Minibinder substitutions against a Prevotella 4'-phosphopantetheinyl transferase

Target, a 4'-phosphopantetheinyl transferase from Prevotella: MGSSISYPAKDLMLGTLDIALGRDAEKQGEKELLRQMLGYDVSITHNEDGKPFIKGYNISVSHTKGIVAILLSKHLQVGIDIEYYSDRIKKIAKRFLRPDEIYNETPDLLTVWCAKEAVYKLYSEQHLTYQEMKVDVINKRLLNLKTNTWIEFTQSIYSDYILVTCWINK

Starting binder: MTFEEFAAENPGLDALEILRLPFGFNPSSVLDPSIEVEDSPNRKVSGDAIREALDYLAAAEDDAEYERRFEAIRRAFSR

Co-folded model of the target and the binder:
Amino acid sequence: MGSSISYPAKDLMLGTLDIALGRDAEKQGEKELLRQMLGYDVSITHNEDGKPFIKGYNISVSHTKGIVAILLSKHLQVGIDIEYYSDRIKKIAKRFLRPDEIYNETPDLLTVWCAKEAVYKLYSEQHLTYQEMKVDVINKRLLNLKTNTWIEFTQSIYSDYILVTCWINK
Amino acid sequence: MTFEEFAAENPGLDALEILRLPFGFNPSSVLDPSIEVEDSPNRKVSGDAIREALDYLAAAEDDAEYERRFEAIRRAFSR
């Protein structure tokens, strides 16, 4: 039963916390992880699209089976996604892959999925669709086709999970 | 905005995107049916209904059946 707090770059704080299964455990874990990361209790609010907000920080939150992850920055916009390994991704790959994204194996498909989810959160005001994002798994970058700009992402591989983080100035 | 209003305004989106797109919806629930789906207050749809819809769509054998199943979901959520 553990937590991890790390600083992947200047002005970035990444936290993870092992949690029990279930909705209550996810919500309690989110609050507890934030308290550990900040050193005080803080209220999370959500806009109409469900985006989380806290006072004084840009925040991105993701849960998967048994773990919650939070990425915080005072100045950077942030996106995070963590996913449990499952071959079930293959059943839905057709729905999130672009025709020019040729990936077949579960680790690559999860990377594409996680990167699209993380970047969607990063640019939440753009309402990016799966077809508006093209992922280059080898080079760990995503092309935002709405703006024709590349976003680099960082991935961490665990035995049961993949974690993707991304951030930009402004 | 209701579920049907969101779907109607976004005819180019895949049904999967329409069912999961609010922030706060745990996307891992798409991949693992044991993960509980939160209620969607912005769409006024229960998490159980969303879970059922996702499983129903994922079981479709071809694109035609997928589209028929999504239309059925839209009708059910419009009540």
């Amino acid at each position: 039963m553990g937590s991890s707090i790390s600083y992947p770059a200047k002005d970035l704080m990444l936290g993870t916390l092992d949690i029990a299964l279930g909705r209550d455990a996810e919500k309690q874990g989110e609050k507890e992880l934030l308290r550990q990361m900040l050193g005080y209790d803080v209220s999370i609010t959500h806009n109409e699209d469900g985006k989380p907000f806290i006072k004084g920080y840009n925040i991105s939150v993701s849960h998967t089976k048994g773990i919650v992850a939070i990425l915080l920055s005072k100045h950077l916009q942030v996106g995070i996604d963590i996913e449990y390994y499952s071959d079930r991704i293959k059943k839905i790959a057709k729905r999130f892959l672009r025709p020019d994204e040729i990936y077949n194996e579960t680790p690559d498909l999860l990377t594409v999925w996680c990167a699209k989810e993380a970047v969607y959160k990063l640019y939440s005001e753009q309402h990016l669709t799966y077809q508006e994002m093209k992922v280059d798994v080898i080079n760990k970058r995503l092309l935002n086709l709405k703006t024709n700009t590349w976003i680099e992402f960082t991935q961490s591989i665990y035995s049961d999970y993949i974690l993707v983080t991304c951030w930009i100035n402004k | 905005m209701t579920f049907e209003e969101f779907a109607a305004e976004n005819p180019g989106l895949d049904a999967l995107e329409i069912l999961r797109l609010p922030f706060g919806f745990n996307p891992s629930s798409v991949l693992d049916p044991s993960i509980e789906v939160e209620d969607s207050p912005n769409r006024k749809v229960s998490g159980d209904a969303i879970r059922e819809a996702l499983d129903y769509l994922a079981a479709a054998e071809d694109d035609a059946e997928y589209e028929r199943r999504f239309e059925a979901i839209r009708r059910a959520f419009s009540r």

None of these binders was made or assayed; all structures and outcomes are computed predictions.

Round 1 put leucine in place of the binder's Glu17, which lay against target Thr129 and Tyr130 and hydrogen-bonded to the Tyr130 backbone, and aspartate in place of Leu31, which touched target Ile89 and Arg88. The variant ranked far lower than the starting sequence, with no reliable binding pose. Losing a hydrogen bond or bringing charge into a hydrophobic contact could each have been responsible.

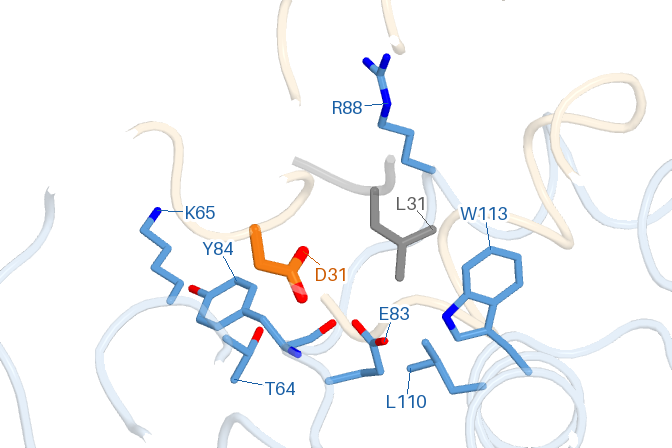
Aspartate in place of Leu31, overlaid on the earlier pose near target Glu83, Arg88 and Trp113, with the old side chain gray, the new one orange and target residues blue. Dashes in these pictures mark polar contacts in a single prediction; the text follows the consensus of the predictions, so the two can differ.

Round 2 tried tyrosine in place of Leu21, which rested on target Tyr120, and histidine in place of Phe23, which contacted target Asp49, Lys51, Tyr120 and Lys121. The pair ranked far worse, and its placement was uncertain. Both substitutions added polarity beside Tyr120, possibly disturbing the packing there.

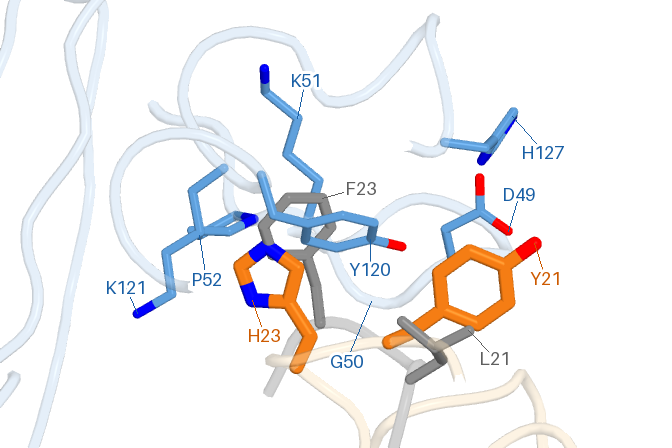
Tyrosine and histidine in place of Leu21 and Phe23, overlaid on the earlier pose near target Asp49, Tyr120 and Lys121.

Round 3 placed asparagine in place of Gly24, a loop residue that only grazed target Gly50. It ranked far lower and could not be docked reliably. The loop may have needed glycine's small size or backbone freedom.

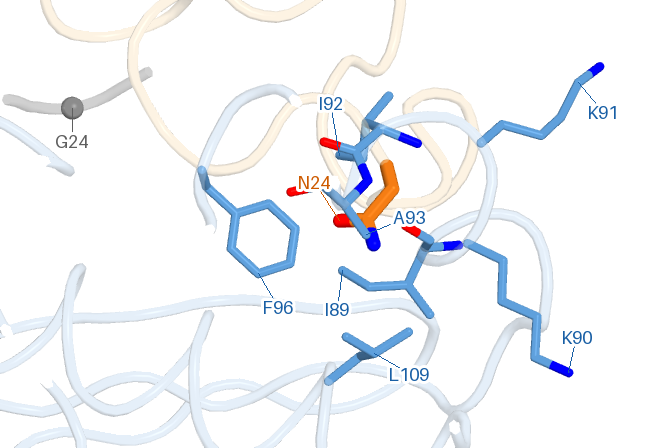
Asparagine in place of Gly24, overlaid on the earlier pose with target Ile89, Ile92 and Phe96.

Round 4 combined leucine in place of Pro27, which sat against target Trp113 and Glu117, with glutamate in place of Asp55, a salt-bridge partner of target Arg88. The result ranked far worse, without a trustworthy pose. Glutamate kept the charge, so the loss of proline's compact, rigid ring seemed the likelier cause, though neither was tried alone.

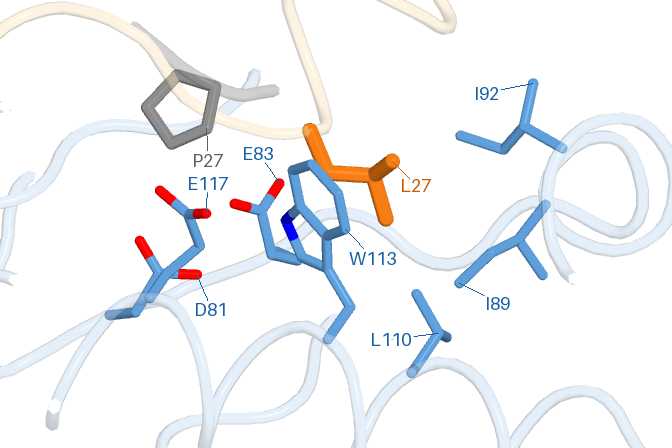
Leucine in place of Pro27, near target Trp113 and Glu117.

Round 5 used aspartate in place of Glu36, which lay along target Arg23 and hydrogen-bonded to its backbone. This ranked lower, and the pose became uncertain. The shorter acid may have fallen short of that backbone.

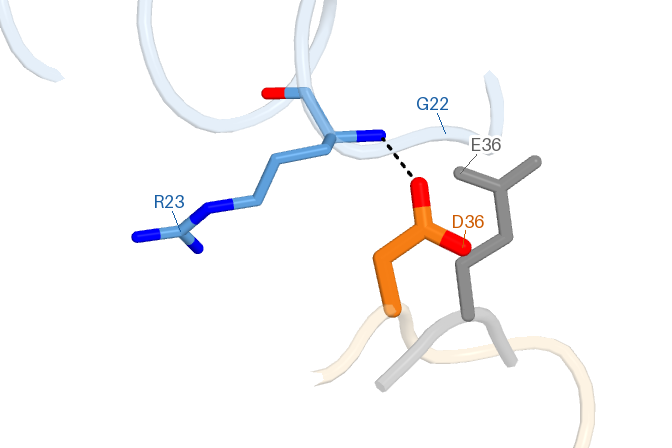
Aspartate in place of Glu36, beside target Gly22 and Arg23.

Round 6 introduced lysine in place of Arg20, which formed a salt bridge with target Glu117. Despite keeping the charge, it ranked far worse and had no dependable pose. Arginine's broad guanidinium group probably offered a hydrogen-bonding geometry that lysine could not match.

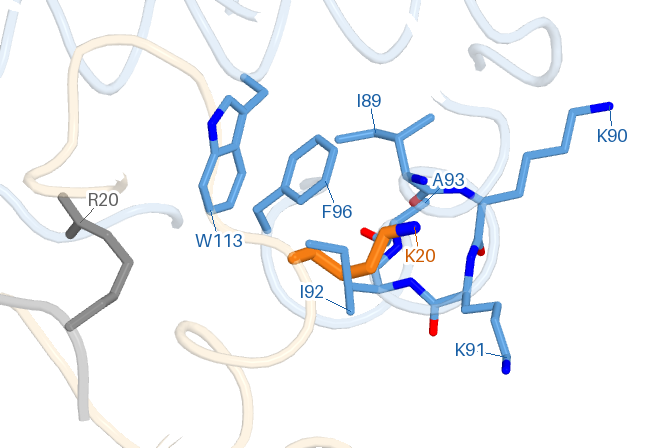
Lysine in place of Arg20, overlaid on the earlier pose with target Ile92, Phe96 and Trp113.

Round 7 put aspartate in place of Ala59, a fourth-helix residue with no consistent target contact. The variant ranked higher and became the parent sequence. Asp59 formed salt bridges with target Arg88 and Lys91, so matching this basic patch was the likely benefit. Elsewhere, binder Arg20 gained a hydrogen bond to the target's Leu128 backbone, while binder Asn26 lost contact with target His63 and binder Leu31 lost its backbone bond to Arg88.

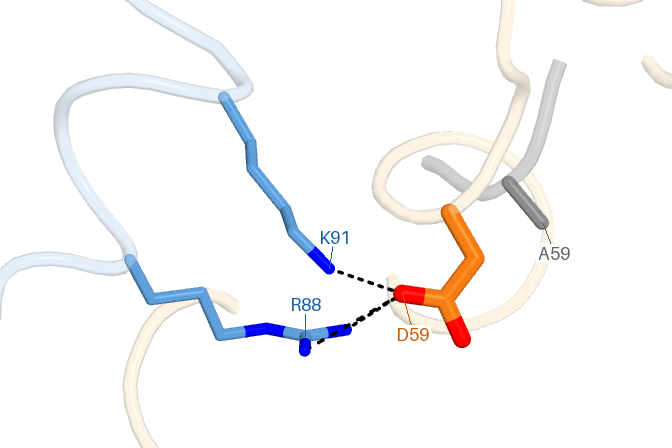
Aspartate in place of Ala59, with target Arg88 and Lys91.

Round 8 tried asparagine in place of Asp14, which was salt-bridged to target Arg95. It ranked far below the parent sequence, and no pose was well supported. The amide is similar in size but neutral, which pointed to the lost charge.

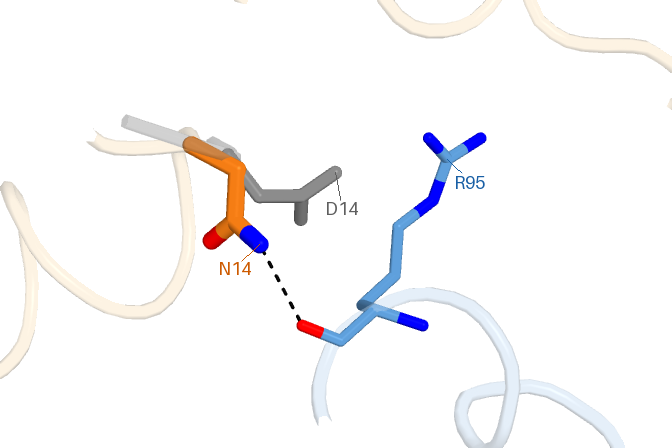
Asparagine in place of Asp14, beside target Arg95.

Round 9 paired tyrosine in place of Phe23, then nestled among target Gly50, Lys51, Tyr120, Lys121 and Ser124, with tryptophan in place of Ile35, which touched target Thr64 and Lys65. The combination ranked far worse and did not settle into a reliable pose. Either larger side chain might have crowded its site.

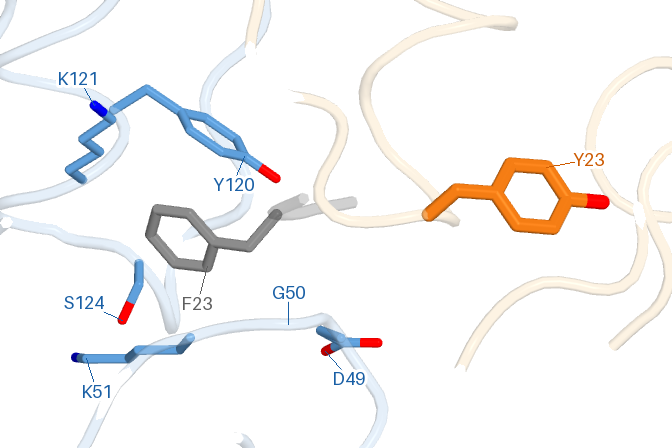
Tyrosine in place of Phe23, overlaid on the earlier pose near target Tyr120, Lys121 and Ser124.

Round 10 placed glutamate in place of Ala64, a fifth-helix residue without a lasting target contact. The ranking was essentially unchanged, and the parent sequence was kept. Glu64 found no partner either, which probably explained the indifference, although binder Arg20 lost its bond to target Leu128.

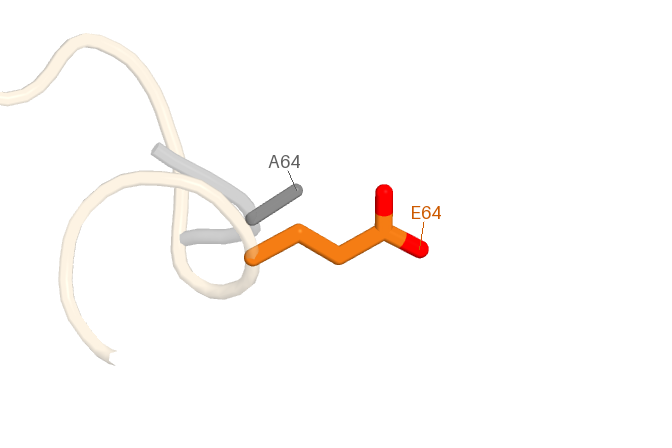
Glutamate in place of Ala64, with no target residue near enough to draw.

Round 11 introduced lysine in place of both Glu38, which brushed target Arg23, and Tyr66, which leaned on target Arg95. This variant ranked far lower, its placement unresolved. Both new positive charges were introduced near arginines, making repulsion plausible.

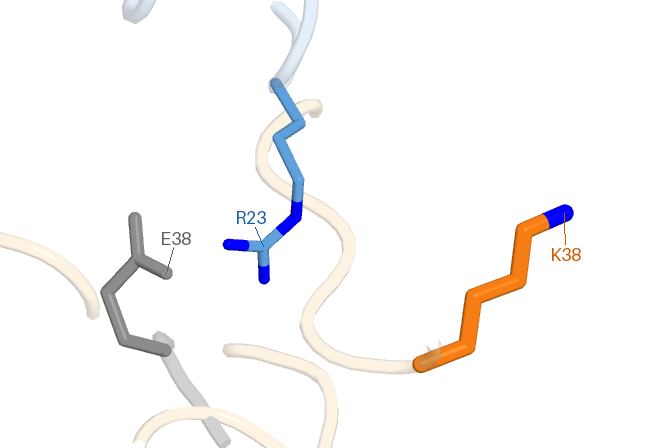
Lysine in place of Glu38, overlaid on the earlier pose beside target Arg23.

Round 12 combined aspartate in place of Glu17, still bonded to the target's Tyr130 backbone, with histidine in place of Phe23, beside target Tyr120 and Lys121. Together they ranked far worse and gave no credible pose. Aspartate may have lacked the reach, or histidine the hydrophobic surface.

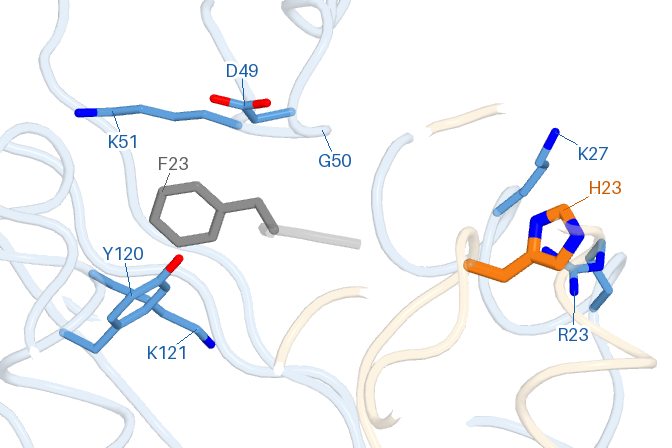
Histidine in place of Phe23, overlaid on the earlier pose near target Lys51, Tyr120 and Lys121.

Round 13 put isoleucine in place of Leu16, which contacted target Ile92, Arg95, Trp113 and Tyr130, and glutamate in place of Asp32, salt-bridged to target Lys65. These conservative substitutions ranked far lower, leaving the pose in doubt. Altered branching or length may have spoiled a close fit.

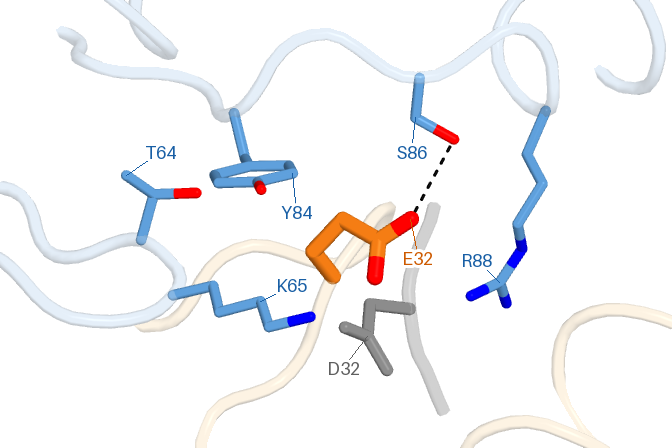
Glutamate in place of Asp32, near target Thr64, Lys65 and Arg88.

Round 14 tried asparagine in place of Ser28, which hydrogen-bonded to target Thr64 and Glu83, and tyrosine in place of Ala58, which just reached target Arg88, Lys91 and Ile92. The pair ranked far worse, with no convincing placement. Asparagine could have disrupted serine's bonds, or the tyrosine ring could have been too bulky.

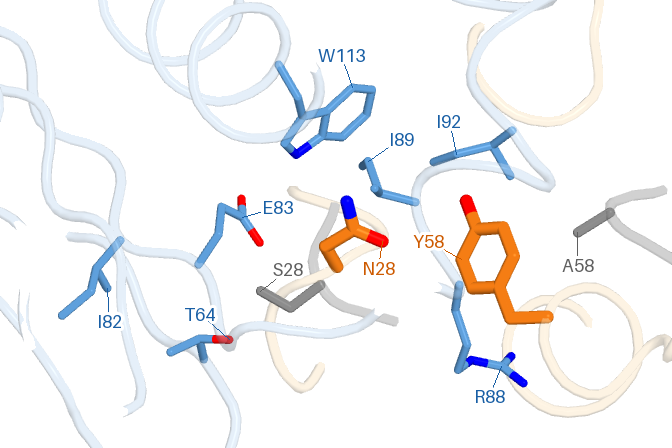
Asparagine and tyrosine in place of Ser28 and Ala58, near target Thr64, Glu83, Arg88 and Ile92.

Round 15 used isoleucine in place of Ala58, at the same lightly touching position. It ranked far higher and was carried forward alongside Asp59. Ile58 packed against target Arg88, Lys91 and Ile92, probably filling space that alanine had left open. Binder Pro33 also met Arg88. The gain came despite binder Arg51 nearing that like charge, and binder Leu16 and Arg20 losing contact with target Trp113 and Leu128, respectively.

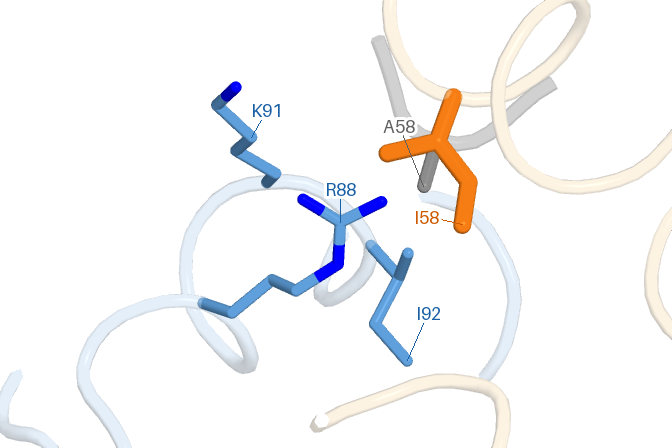
Isoleucine in place of Ala58, with target Arg88, Lys91 and Ile92.

Round 16 returned to asparagine in place of Asp14, still paired with target Arg95 in the new parent sequence. Again it ranked far lower. This time a pose was obtained, in which Asn14 hydrogen-bonded to the Arg95 backbone and binder Leu16 touched target Tyr130. Those contacts apparently could not make up for the salt bridge.

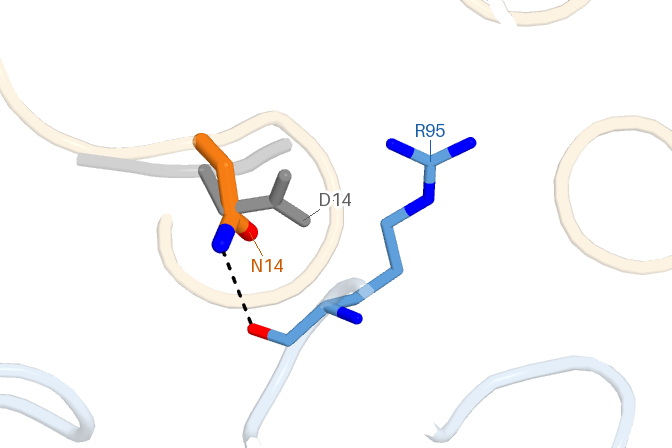
Asparagine in place of Asp14, next to target Arg95.

Round 17 placed methionine in place of Gly24, whose backbone was now hydrogen-bonded to that of target Asp49. The variant ranked far worse and lacked a reliable pose. As with asparagine, adding a side chain probably crowded or strained the loop.

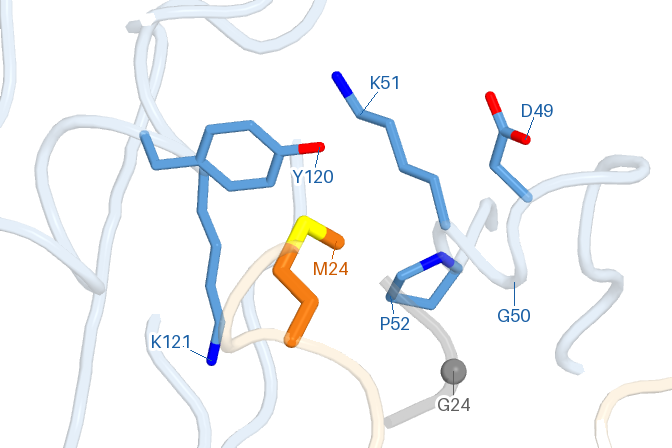
Methionine in place of Gly24, overlaid on the earlier pose near target Asp49, Gly50 and Lys51.

Round 18 introduced arginine in place of Leu21, which rested on target Tyr120, and tyrosine in place of Pro22, which touched target Asp49. The pair ranked far better, and both were kept. Arg21 stayed against Tyr120 and added a salt bridge to target Glu117, while Tyr22 made no persistent contact. Binder Ile35 gained contact with target Lys65, and binder Arg20 left target Tyr130. Arginine's combination of a long stem and a charged tip offered a likely explanation, but removing the helical proline could also have helped.

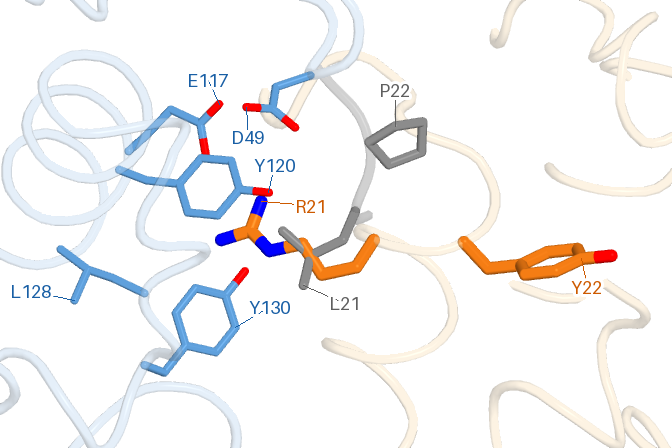
Arginine and tyrosine in place of Leu21 and Pro22, with target Asp49, Glu117 and Tyr120.

The best design carried Arg21, Tyr22, Ile58 and Asp59. It ranked far higher than the starting sequence and had a confidently predicted interface.

Final binder: MTFEEFAAENPGLDALEILRRYFGFNPSSVLDPSIEVEDSPNRKVSGDAIREALDYLIDAEDDAEYERRFEAIRRAFSR

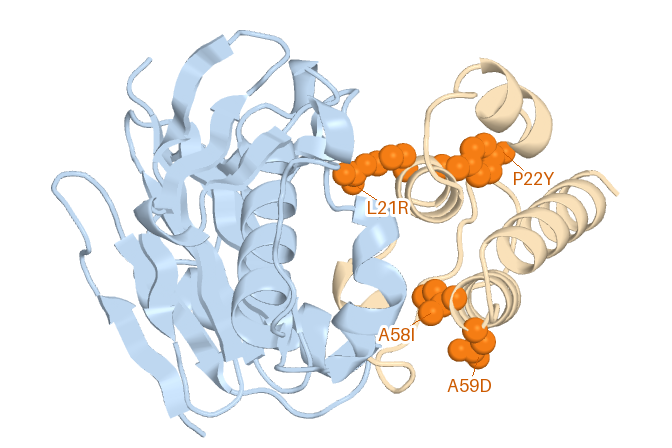
The final complex, with the target pale blue, the binder pale orange and side chains differing from the start as orange spheres.

The predictions favored acidic binder residues along the target's basic stretch from Arg88 to Arg95, notably Asp14 and Asp59, supported in the final model by Asp55 and Asp63. Isoleucine suited position 58 beside target Ile92. Target Glu117 favored arginine at binder position 20 and probably at 21. The binder's Leu16, Pro27, Val30 and Leu31 covered the hydrophobic surface around target Ile89, Ile92 and Trp113, while its Glu17, Ser28, Asp32 and Glu36 supplied polar contacts.

The clearest things to avoid were neutralizing the binder's Asp14, exchanging Arg20 for lysine, shortening Glu36 and adding a side chain at Gly24. Replacements of Phe23 ranked lower only in pairs, and it made no steady contact in the final model, so its role remained uncertain. Overall, the predictions favored preserving the exact shapes at established contacts and adding complementary charge or moderate bulk next to them.